# Mutations in a minibinder against a Pseudomonas extracellular serine protease

The target was an extracellular serine protease from Pseudomonas, possibly a single domain of it.

Target sequence: MLPNYLFIGGSLDYAASGVQLSVERNDTSFASVGQTPNQRAVATAIEGLGVGDSVYESLLLSPSARSAQQAFQQLSGEIYPALASVLINDSRYVRDAVGERLVEAKGTQGNGWIKALGAWGKTDDRNDTAGYTTSIGGLLAGVDGALDEQTRIGLVTGYSDSSVSMGSGTHSSAQVDSYLLGAYAGRESGAWRLSAGGAYSWHRADVRRDLQYGEVSARQKTKIDAATTQVFGEAAYRLDLQPLVLEPFANLAYVHLDTEGFAEKGDAAALKSSGDTRDAVLSTLGARALKTVNLSAQQLDLSASLGWQHNLSNTDSEEHLAFASASTPFLVQSSPMVRDAALVGAHASLALSRDMGLNLDYTGQLSNRETTHGVGLSLNWQF

Starting binder sequence: MVKIEKISQNKFSATVYKVDENGNPTEELSKPQYAKVDGGKPITFHFKTDEQVIEAYDLLVKFR

Predicted starting complex, target first:
């Protein structure tokens, strides 16, 4: 027995020509050492790669359970299911922008607008899955106009650059370039404010997975194409409660993410996927408070909002991955998407002239495991 | 004296040396034996005496 090695044992053999020391695999399976479902899943897959595979061989001289567990964690590819969750969460920014725009809109003339935004998020570590941080910067632009006194329609386009950085021990990150195109409509009927819209987004993700365990030092890289399709709607009711307006609302969004297959480039630890789809149905119940403040010759419109977002769909964050050299996939999980979150918003709109406005906003998504804070600055003009 | 060296990942050599008064190796008493730990076939080293085998075993137990 070789007590300094987790997977290797030693034996003596006395032959006619001398004495032989034999060193070979012991009875300890790779999976038996895994602490998390991800570690056990990838460990089972590595066991199946077998003799001659450099990933399999890289684990054989592991000195401890902790060393093996660290290797399994890095080899599992947790960034990939996490990336899908981030892209679904990123769908909110066009919904927020359209919603804000339809609340701001006045008059019957055509309008253009542009919005710059940034947001920063954190998903906490769990016992079974790594946490991660996110950031996004984006630019949205749109035009809208009245069909009649009650109805406004518009188009929106945009670009964003987002990033995901996985927690310590996974050594993984991604950067995503996205483009979108969407349409929206709003209608006011009496005290009711109704809206609907949809958008299609194109994503290109650059993913990097670094391996640092034992004597292994390697990098896996891939480019992933994905697309988001979403439709959304809201109903709100104005309550004029001088000196402010209170506006309860309910909204619903359907988000469909389609991720194409990929194969990493790197070494023997490269992973592949045949692609996947993920759906989310998000409902929000909440209220807005709106107030206009006159500052000498300028009008300042302020609003604050609070909502309860409930995910009506499966919140599991999972993907089937395989080593590029293998045919059998294994299941990898990341932190589940939250079931419930508080949505917080604050907005200020300042009329710069009869034809132009400047807008500043804050948006927050707050929950027990996942928090995002965003800010936006926009300019709108009549033409 | 038996010396065990790591040649590359999972690959080892074992050599028997003659030692001087200070315990320093001087002369190879055997040709190097090479083996790779690949999880399939046992790696094997052959020695003439029990003392050499025990020495090699003790070195492998301590080898990190």
């Amino acid at each position: 027995m070789l007590p300094n090695y987790l997977f290797i044992g030693g034996s003596l053999d006395y032959a006619a020509s001398g004495v032989q020391l034999s060193v070979e695999r012991n009875d300890t399976s790779f999976a038996s050492v895994g602490q998390t479902p991800n570690q056990r899943a990838v460990a089972t897959a590595i066991e199946g790669l077998g003799v001659g595979d450099s990933v399999y061989e890289s684990l054989l001289l592991s000195p401890s359970a902790r060393s093996a567990q660290q290797a399994f964690q890095q080899l599992s590819g947790e960034i990939y299911p996490a990336l899908a969750s981030v892209l679904i969460n990123d769908s909110r920014y066009v919904r927020d922008a359209v919603g804000e725009r339809l609340v701001e809109a006045k008059g019957t003339q055509g309008n253009g607008w542009i919005k710059a935004l940034g947001a920063w998020g954190k998903t906490d570590d769990r016992n079974d899955t790594a946490g991660y941080t996110t950031s996004i910067g984006g630019l949205l632009a749109g035009v809208d106009g009245a069909l009649d006194e009650q109805t406004r329609i518009g188009l929106v386009t945009g670009y964003s650059d987002s990033s995901v950085s996985m927690g310590s021990g996974t050594h993984s990150s991604a950067q995503v370039d996205s483009y979108l195109l969407g349409a929206y409509a709003g209608r006011e009927s009496g005290a009711w404010r109704l809206s609907a819209g949809g958008a299609y987004s194109w994503h290109r993700a650059d993913v990097r997975r670094d391996l640092q365990y034992g004597e292994v030092s390697a990098r896996q890289k891939t480019k992933i194409d994905a697309a988001t399709t979403q439709v959304f709607g809201e109903a709100a009711y104005r309550l004029d409660l001088q000196p402010l307006v209170l506006e309860p609302f309910a909204n619903l969004a359907y988000v469909h993410l389609d991720t194409e297959g990929f194969a990493e480039k790197g070494d023997a630890a490269a992973l592949k996927s045949s692609g996947d789809t993920r759906d989310a149905v998000l409902s929000t119940l909440g209220a807005r408070a709106l107030k206009t403040v006159n500052l000498s010759a300028q009008q300042l419109d302020l609003s604050a909002s609070l909502g309860w977002q409930h995910n009506l769909s499966n919140t599991d964050s999972e993907e089937h991955l395989a080593f590029a050299s293998a045919s059998t996939p294994f299941l990898v999980q990341s932190s589940p998407m939250v079931r419930d979150a508080a949505l917080v918003g604050a907005h200020a709109s300042l009329a710069l002239s009869r034809d132009m406005g400047l807008n500043l906003d804050y948006t927050g998504q707050l929950s027990n495991r996942e928090t995002t804070h965003g800010v936006g600055l926009s300019l709108n003009w009549q033409f | 004296m038996v010396k065990i060296e790591k040649i590359s990942q999972n690959k080892f050599s074992a050599t028997v040396y003659k030692v001087d008064e200070n315990g320093n190796p001087t002369e190879e008493l055997s040709k190097p034996q090479y083996a790779k730990v690949d999880g399939g076939k046992p790696i094997t080293f052959h020695f003439k005496t029990d003392e050499q085998v025990i020495e090699a075993y003790d070195l492998l137990v301590k080898f990190r």

Every structure and binding effect described here was predicted by computation, not measured.

## Step 1: T44I

The first mutation replaced T44, in the binder's fifth strand, with isoleucine. The starting design could not be placed reliably on the target, so the threonine's contacts were unknown.

The predicted affinity with T44I was an improvement over the start. I44 lay against target Q20. Both threonine and isoleucine are β-branched and suit a strand, so the gain probably came from trading a hydroxyl for more nonpolar surface. This variant became the template, the best design so far and the base for further mutations.

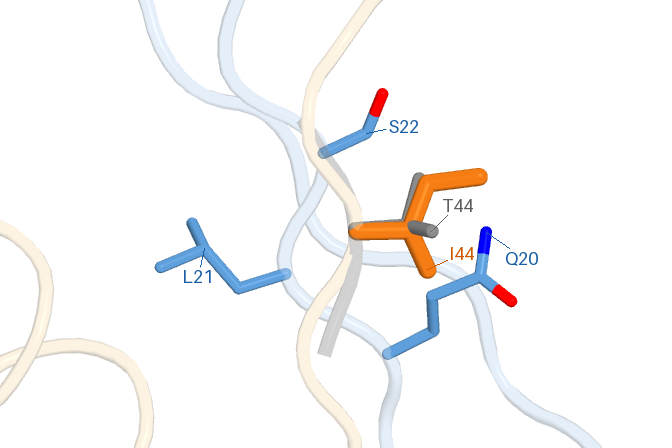
T44I beside target Q20, L21 and S22, with the old side chain in gray, the new one in orange and target residues in blue. These views use one predicted model apiece and draw its polar contacts as dashes; some don't hold up in repeat predictions, and the text doesn't count them.

## Step 2: N10Y and Y57M

Binder N10, in a loop, hydrogen-bonded to the backbone of target E57. Y57, in the binder's helix, packed against target L2, P3, G9, G10, L21 and V23, and hydrogen-bonded to the backbones of P3 and G10.

In silico, the double mutant's affinity declined steeply relative to the template. No dependable binding arrangement emerged. Methionine lacks the ring and hydroxyl of Y57, and tyrosine is unlikely to reproduce the hydrogen-bond geometry of the shorter N10. Either loss, or both, could have been responsible.

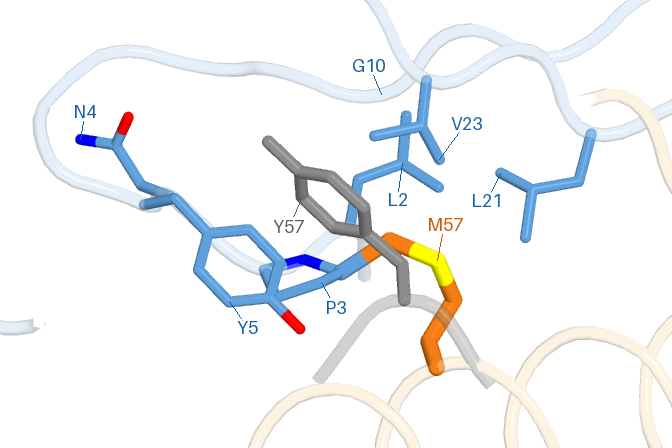
Y57M among target L2, P3, N4, Y5, G10, L21 and V23.

## Step 3: V37W and I44H

The binder's loop residue V37 touched target L60, while I44 rested on target Q20.

With V37W and I44H in place, the binder was predicted to underperform the template by a wide margin. Its position on the target became uncertain. Tryptophan may have been too bulky for the space beside the target helix, and histidine made position 44 polar again, but this step could not separate the two effects.

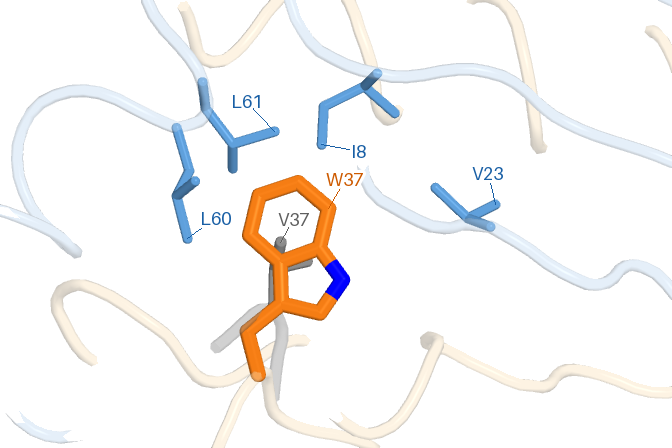
V37W, laid onto the template's pose, with target I8, V23, L60 and L61.

## Step 4: K36E

K36, in the binder's fourth strand, formed a salt bridge with E57 in a target helix. Glutamate reversed its charge.

With K36E, the binder was expected to rank far below the template. Although the new contacts could not be established, the likely reason was electrostatic: the mutation removed an attraction and would have set one carboxylate against another.

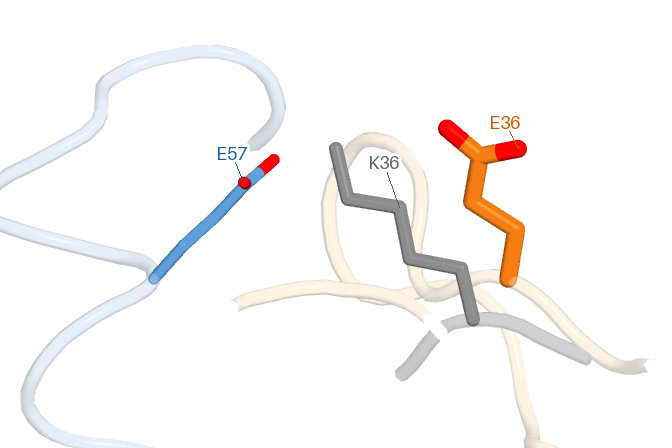
K36E, superimposed on the template's pose, next to target E57.

## Step 5: N10F and V37I

Two binder loop residues changed. N10, which hydrogen-bonded to the target's E57 backbone, became phenylalanine. V37, in contact with target L60, grew by one carbon to isoleucine.

Due to this pair of mutations, the modelled interaction was severely undermined, and no trustworthy pose remained. A phenyl ring cannot replace an amide's hydrogen bond, which made N10F the likelier cause, although the conservative V37I was not tested separately.

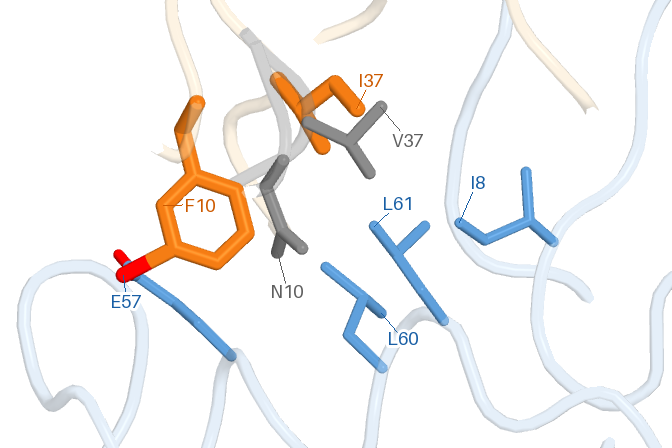
N10F and V37I with target I8, E57, L60 and L61.

## Step 6: I44Q and F47V

Both mutations fell in the binder's fifth strand. I44 contacted target Q20, and F47 shared a backbone hydrogen bond with target V19, as paired strands do.

The computed affinity with I44Q and F47V showed a large decline from the template. The complex was too uncertain to inspect. Glutamine may have forfeited the nonpolar packing at position 44. Valine can still form a backbone hydrogen bond, so any cost at position 47 more plausibly came from losing the aromatic ring.

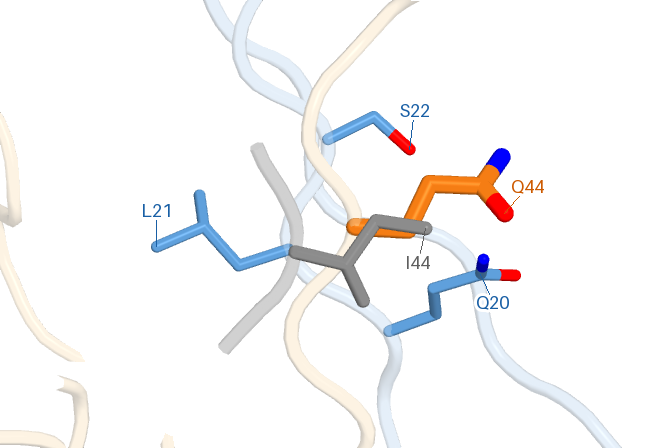
I44Q beside target Q20, L21 and S22.

## Step 7: P42F

P42 sat in the loop leading into the binder's fifth strand and leaned on target E24. It was replaced by phenylalanine.

In silico, the P42F variant's affinity fell far below the template's, and the binder had no well-defined placement. Proline restricts the backbone and may have positioned the strand for pairing. A large hydrophobic ring may also have been a poor neighbor for the target's glutamate.

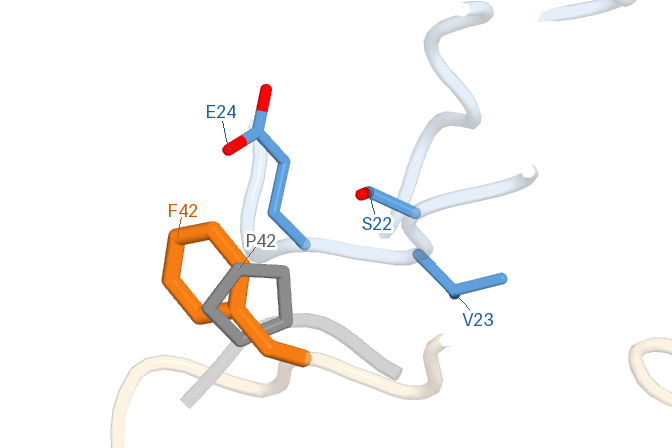
P42F near target S22, V23 and E24.

## Step 8: D38K and H46F

The binder's loop residue D38 lay against target V51. H46, in the binder's fifth strand, both touched target Q20 and hydrogen-bonded to it.

With D38K and H46F in place, the binder greatly underperformed the template in the prediction. No reliable contacts could be assigned. Phenylalanine kept a ring at position 46 but lacked histidine's hydrogen-bonding nitrogens, while lysine reversed a charge in the loop. This step alone could not apportion the loss.

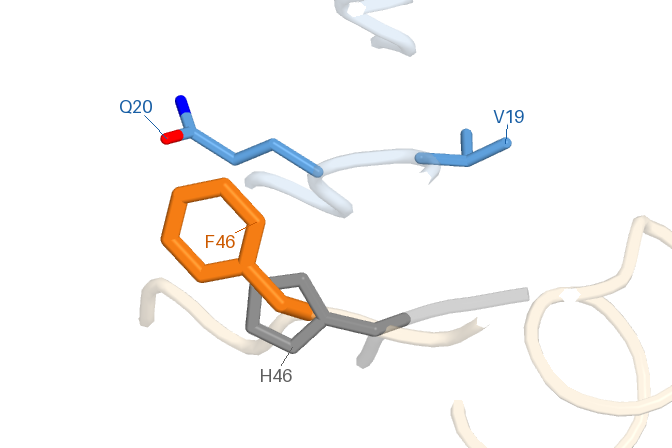
H46F with target V19 and Q20.

## Step 9: D38K

Here binder D38, the neighbor of target V51, became lysine while H46 was retained.

With D38K alone, the binder was expected to rank below the template, again without a clear pose. The drop was smaller than in step 8, suggesting that H46F had added a cost of its own. The contact with V51 did not explain why aspartate was preferred.

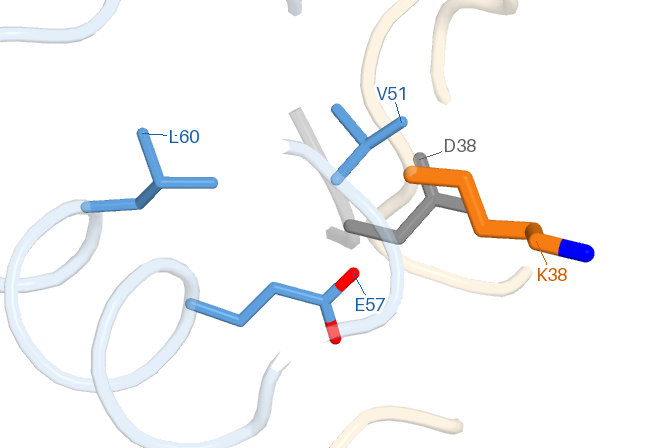
D38K beside target V51, E57 and L60.

## Step 10: D38F

The same binder aspartate was next exchanged for phenylalanine, an uncharged aromatic residue, at its contact with target V51.

Due to D38F, the predicted interaction was strongly undermined, and the binding geometry was left unresolved. A hydrophobic neighbor was evidently not enough to favor a hydrophobic replacement. Since lysine and phenylalanine both lost ground, the short aspartate may have suited the available space or the loop's shape. The template still carried only T44I.

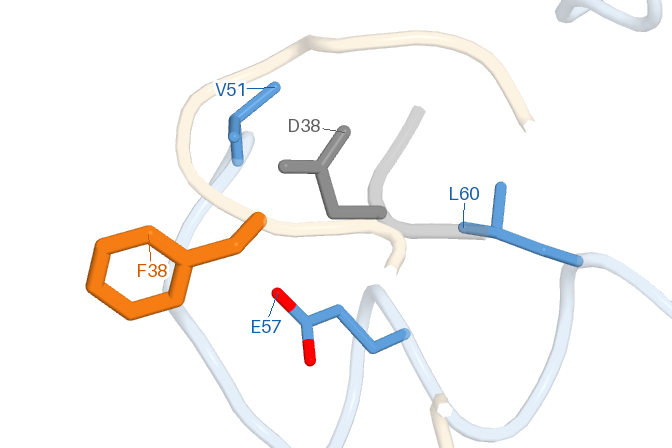
D38F, overlaid on the template's pose, with target V51, E57 and L60.

## Step 11: V37I and V61M

Two binder valines were enlarged. V37, in its loop, touched target L60, and V61, in the helix, touched target Y5 and I8.

The predicted affinity with V37I and V61M was a large improvement over the template. I37 now met target L61 in place of L60, and M61 kept the contacts with Y5 and I8. Binder R64 also gained contact with target Y5 and a hydrogen bond to the backbone of target P63.

Modestly larger nonpolar side chains probably filled the interface better, though neither mutation could be credited alone. The presence of V37I here also pointed toward N10F as the problem in step 5. Both mutations entered the template.

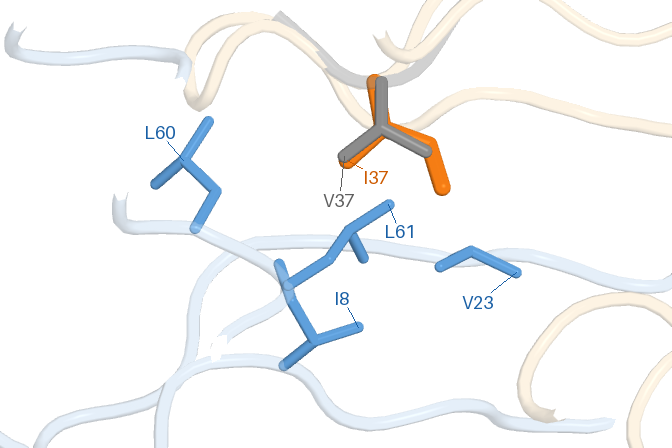
V37I among target I8, V23, L60 and L61.

## Step 12: N10D

In the new template, binder N10 still hydrogen-bonded to the backbone of target E57. Aspartate kept its shape while exchanging the amide for a carboxylate.

In silico, the N10D variant's affinity declined sharply relative to the template, and no convincing complex was obtained. Aspartate's side chain normally cannot donate a hydrogen bond, and its charge may have been repelled by E57. Together with the tyrosine and phenylalanine variants, this suggested that position 10 needed the amide's chemistry, and that matching its size was insufficient.

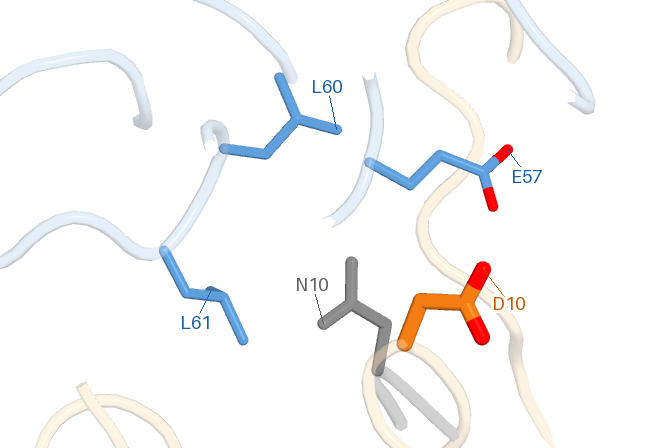
N10D near target E57, L60 and L61.

## Step 13: I43A

I43, in the binder's fifth strand, made a backbone hydrogen bond with target V23 and also packed against it. Alanine cut the side chain to a methyl group.

With I43A in place, the binder was predicted to outperform the template. A43 kept the backbone bond but lost the packing, while binder I37 gained contact with target I8. Removing bulk may have let I37 settle further into the hydrophobic surface. The mutation was kept.

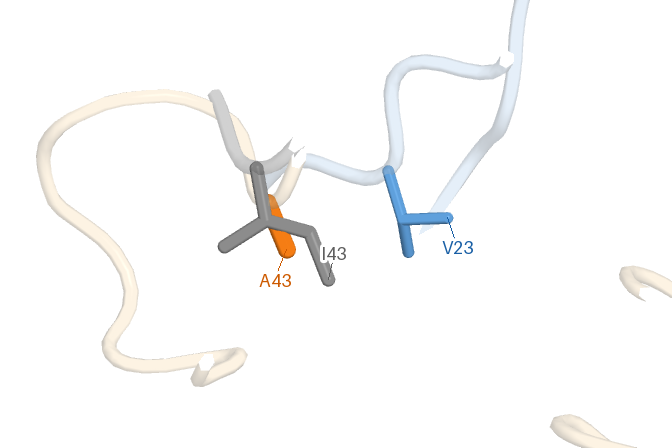
I43A next to target V23.

## The design with T44I, V37I, V61M and I43A

The variant from step 13 was the best overall. It ranked far above the start in predicted binding, and its interface was modelled with confidence.

Final binder sequence: MVKIEKISQNKFSATVYKVDENGNPTEELSKPQYAKIDGGKPAIFHFKTDEQVIEAYDLLMKFR

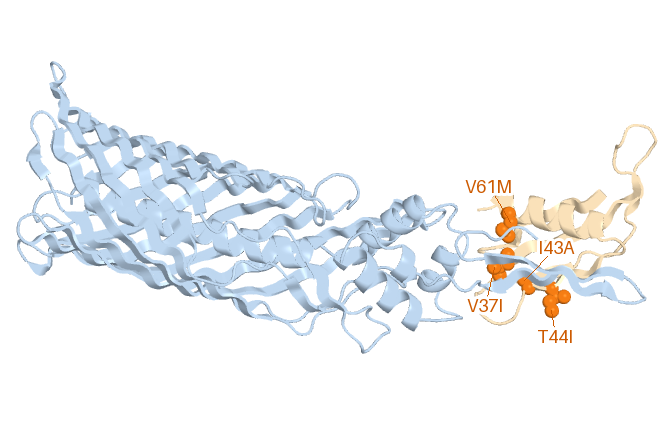
The whole final complex, with the target in pale blue, the binder in pale orange and the side chains that differ from the start as orange spheres.

## What this target wants from a binder

The predictions favored a binder strand paired with a target strand: binder A43, F45 and F47 made backbone hydrogen bonds to target V23, L21 and V19, respectively. Along this stretch they preferred proline at 42, a small side chain at 43, nonpolar isoleucine at 44 and probably histidine at 46, the last two facing target Q20.

The binder's helix covered a largely hydrophobic surface. V53 met target L12, V19 and L21, and M61 met target Y5 and I8. Between them, Y57 combined aromatic packing with hydrogen bonds to the target backbone. At either end, binder D50 and R64 hydrogen-bonded to target Y14 and the P63 backbone.

Around target E57 and L61, the favored binder had a neutral amide at 10, a positive charge at 36, a medium-sized aliphatic residue at 37 and aspartate at 38, despite that aspartate's closeness to the like-charged E57.

Single mutations argued for avoiding acids at binder positions 10 and 36, lysine or phenylalanine at 38, and phenylalanine at 42. Aromatics at 10 or 37, histidine or glutamine at 44, and loss of the rings at 47 or 57 were also disfavored in the predictions, but less conclusively, because each was tested only alongside another mutation.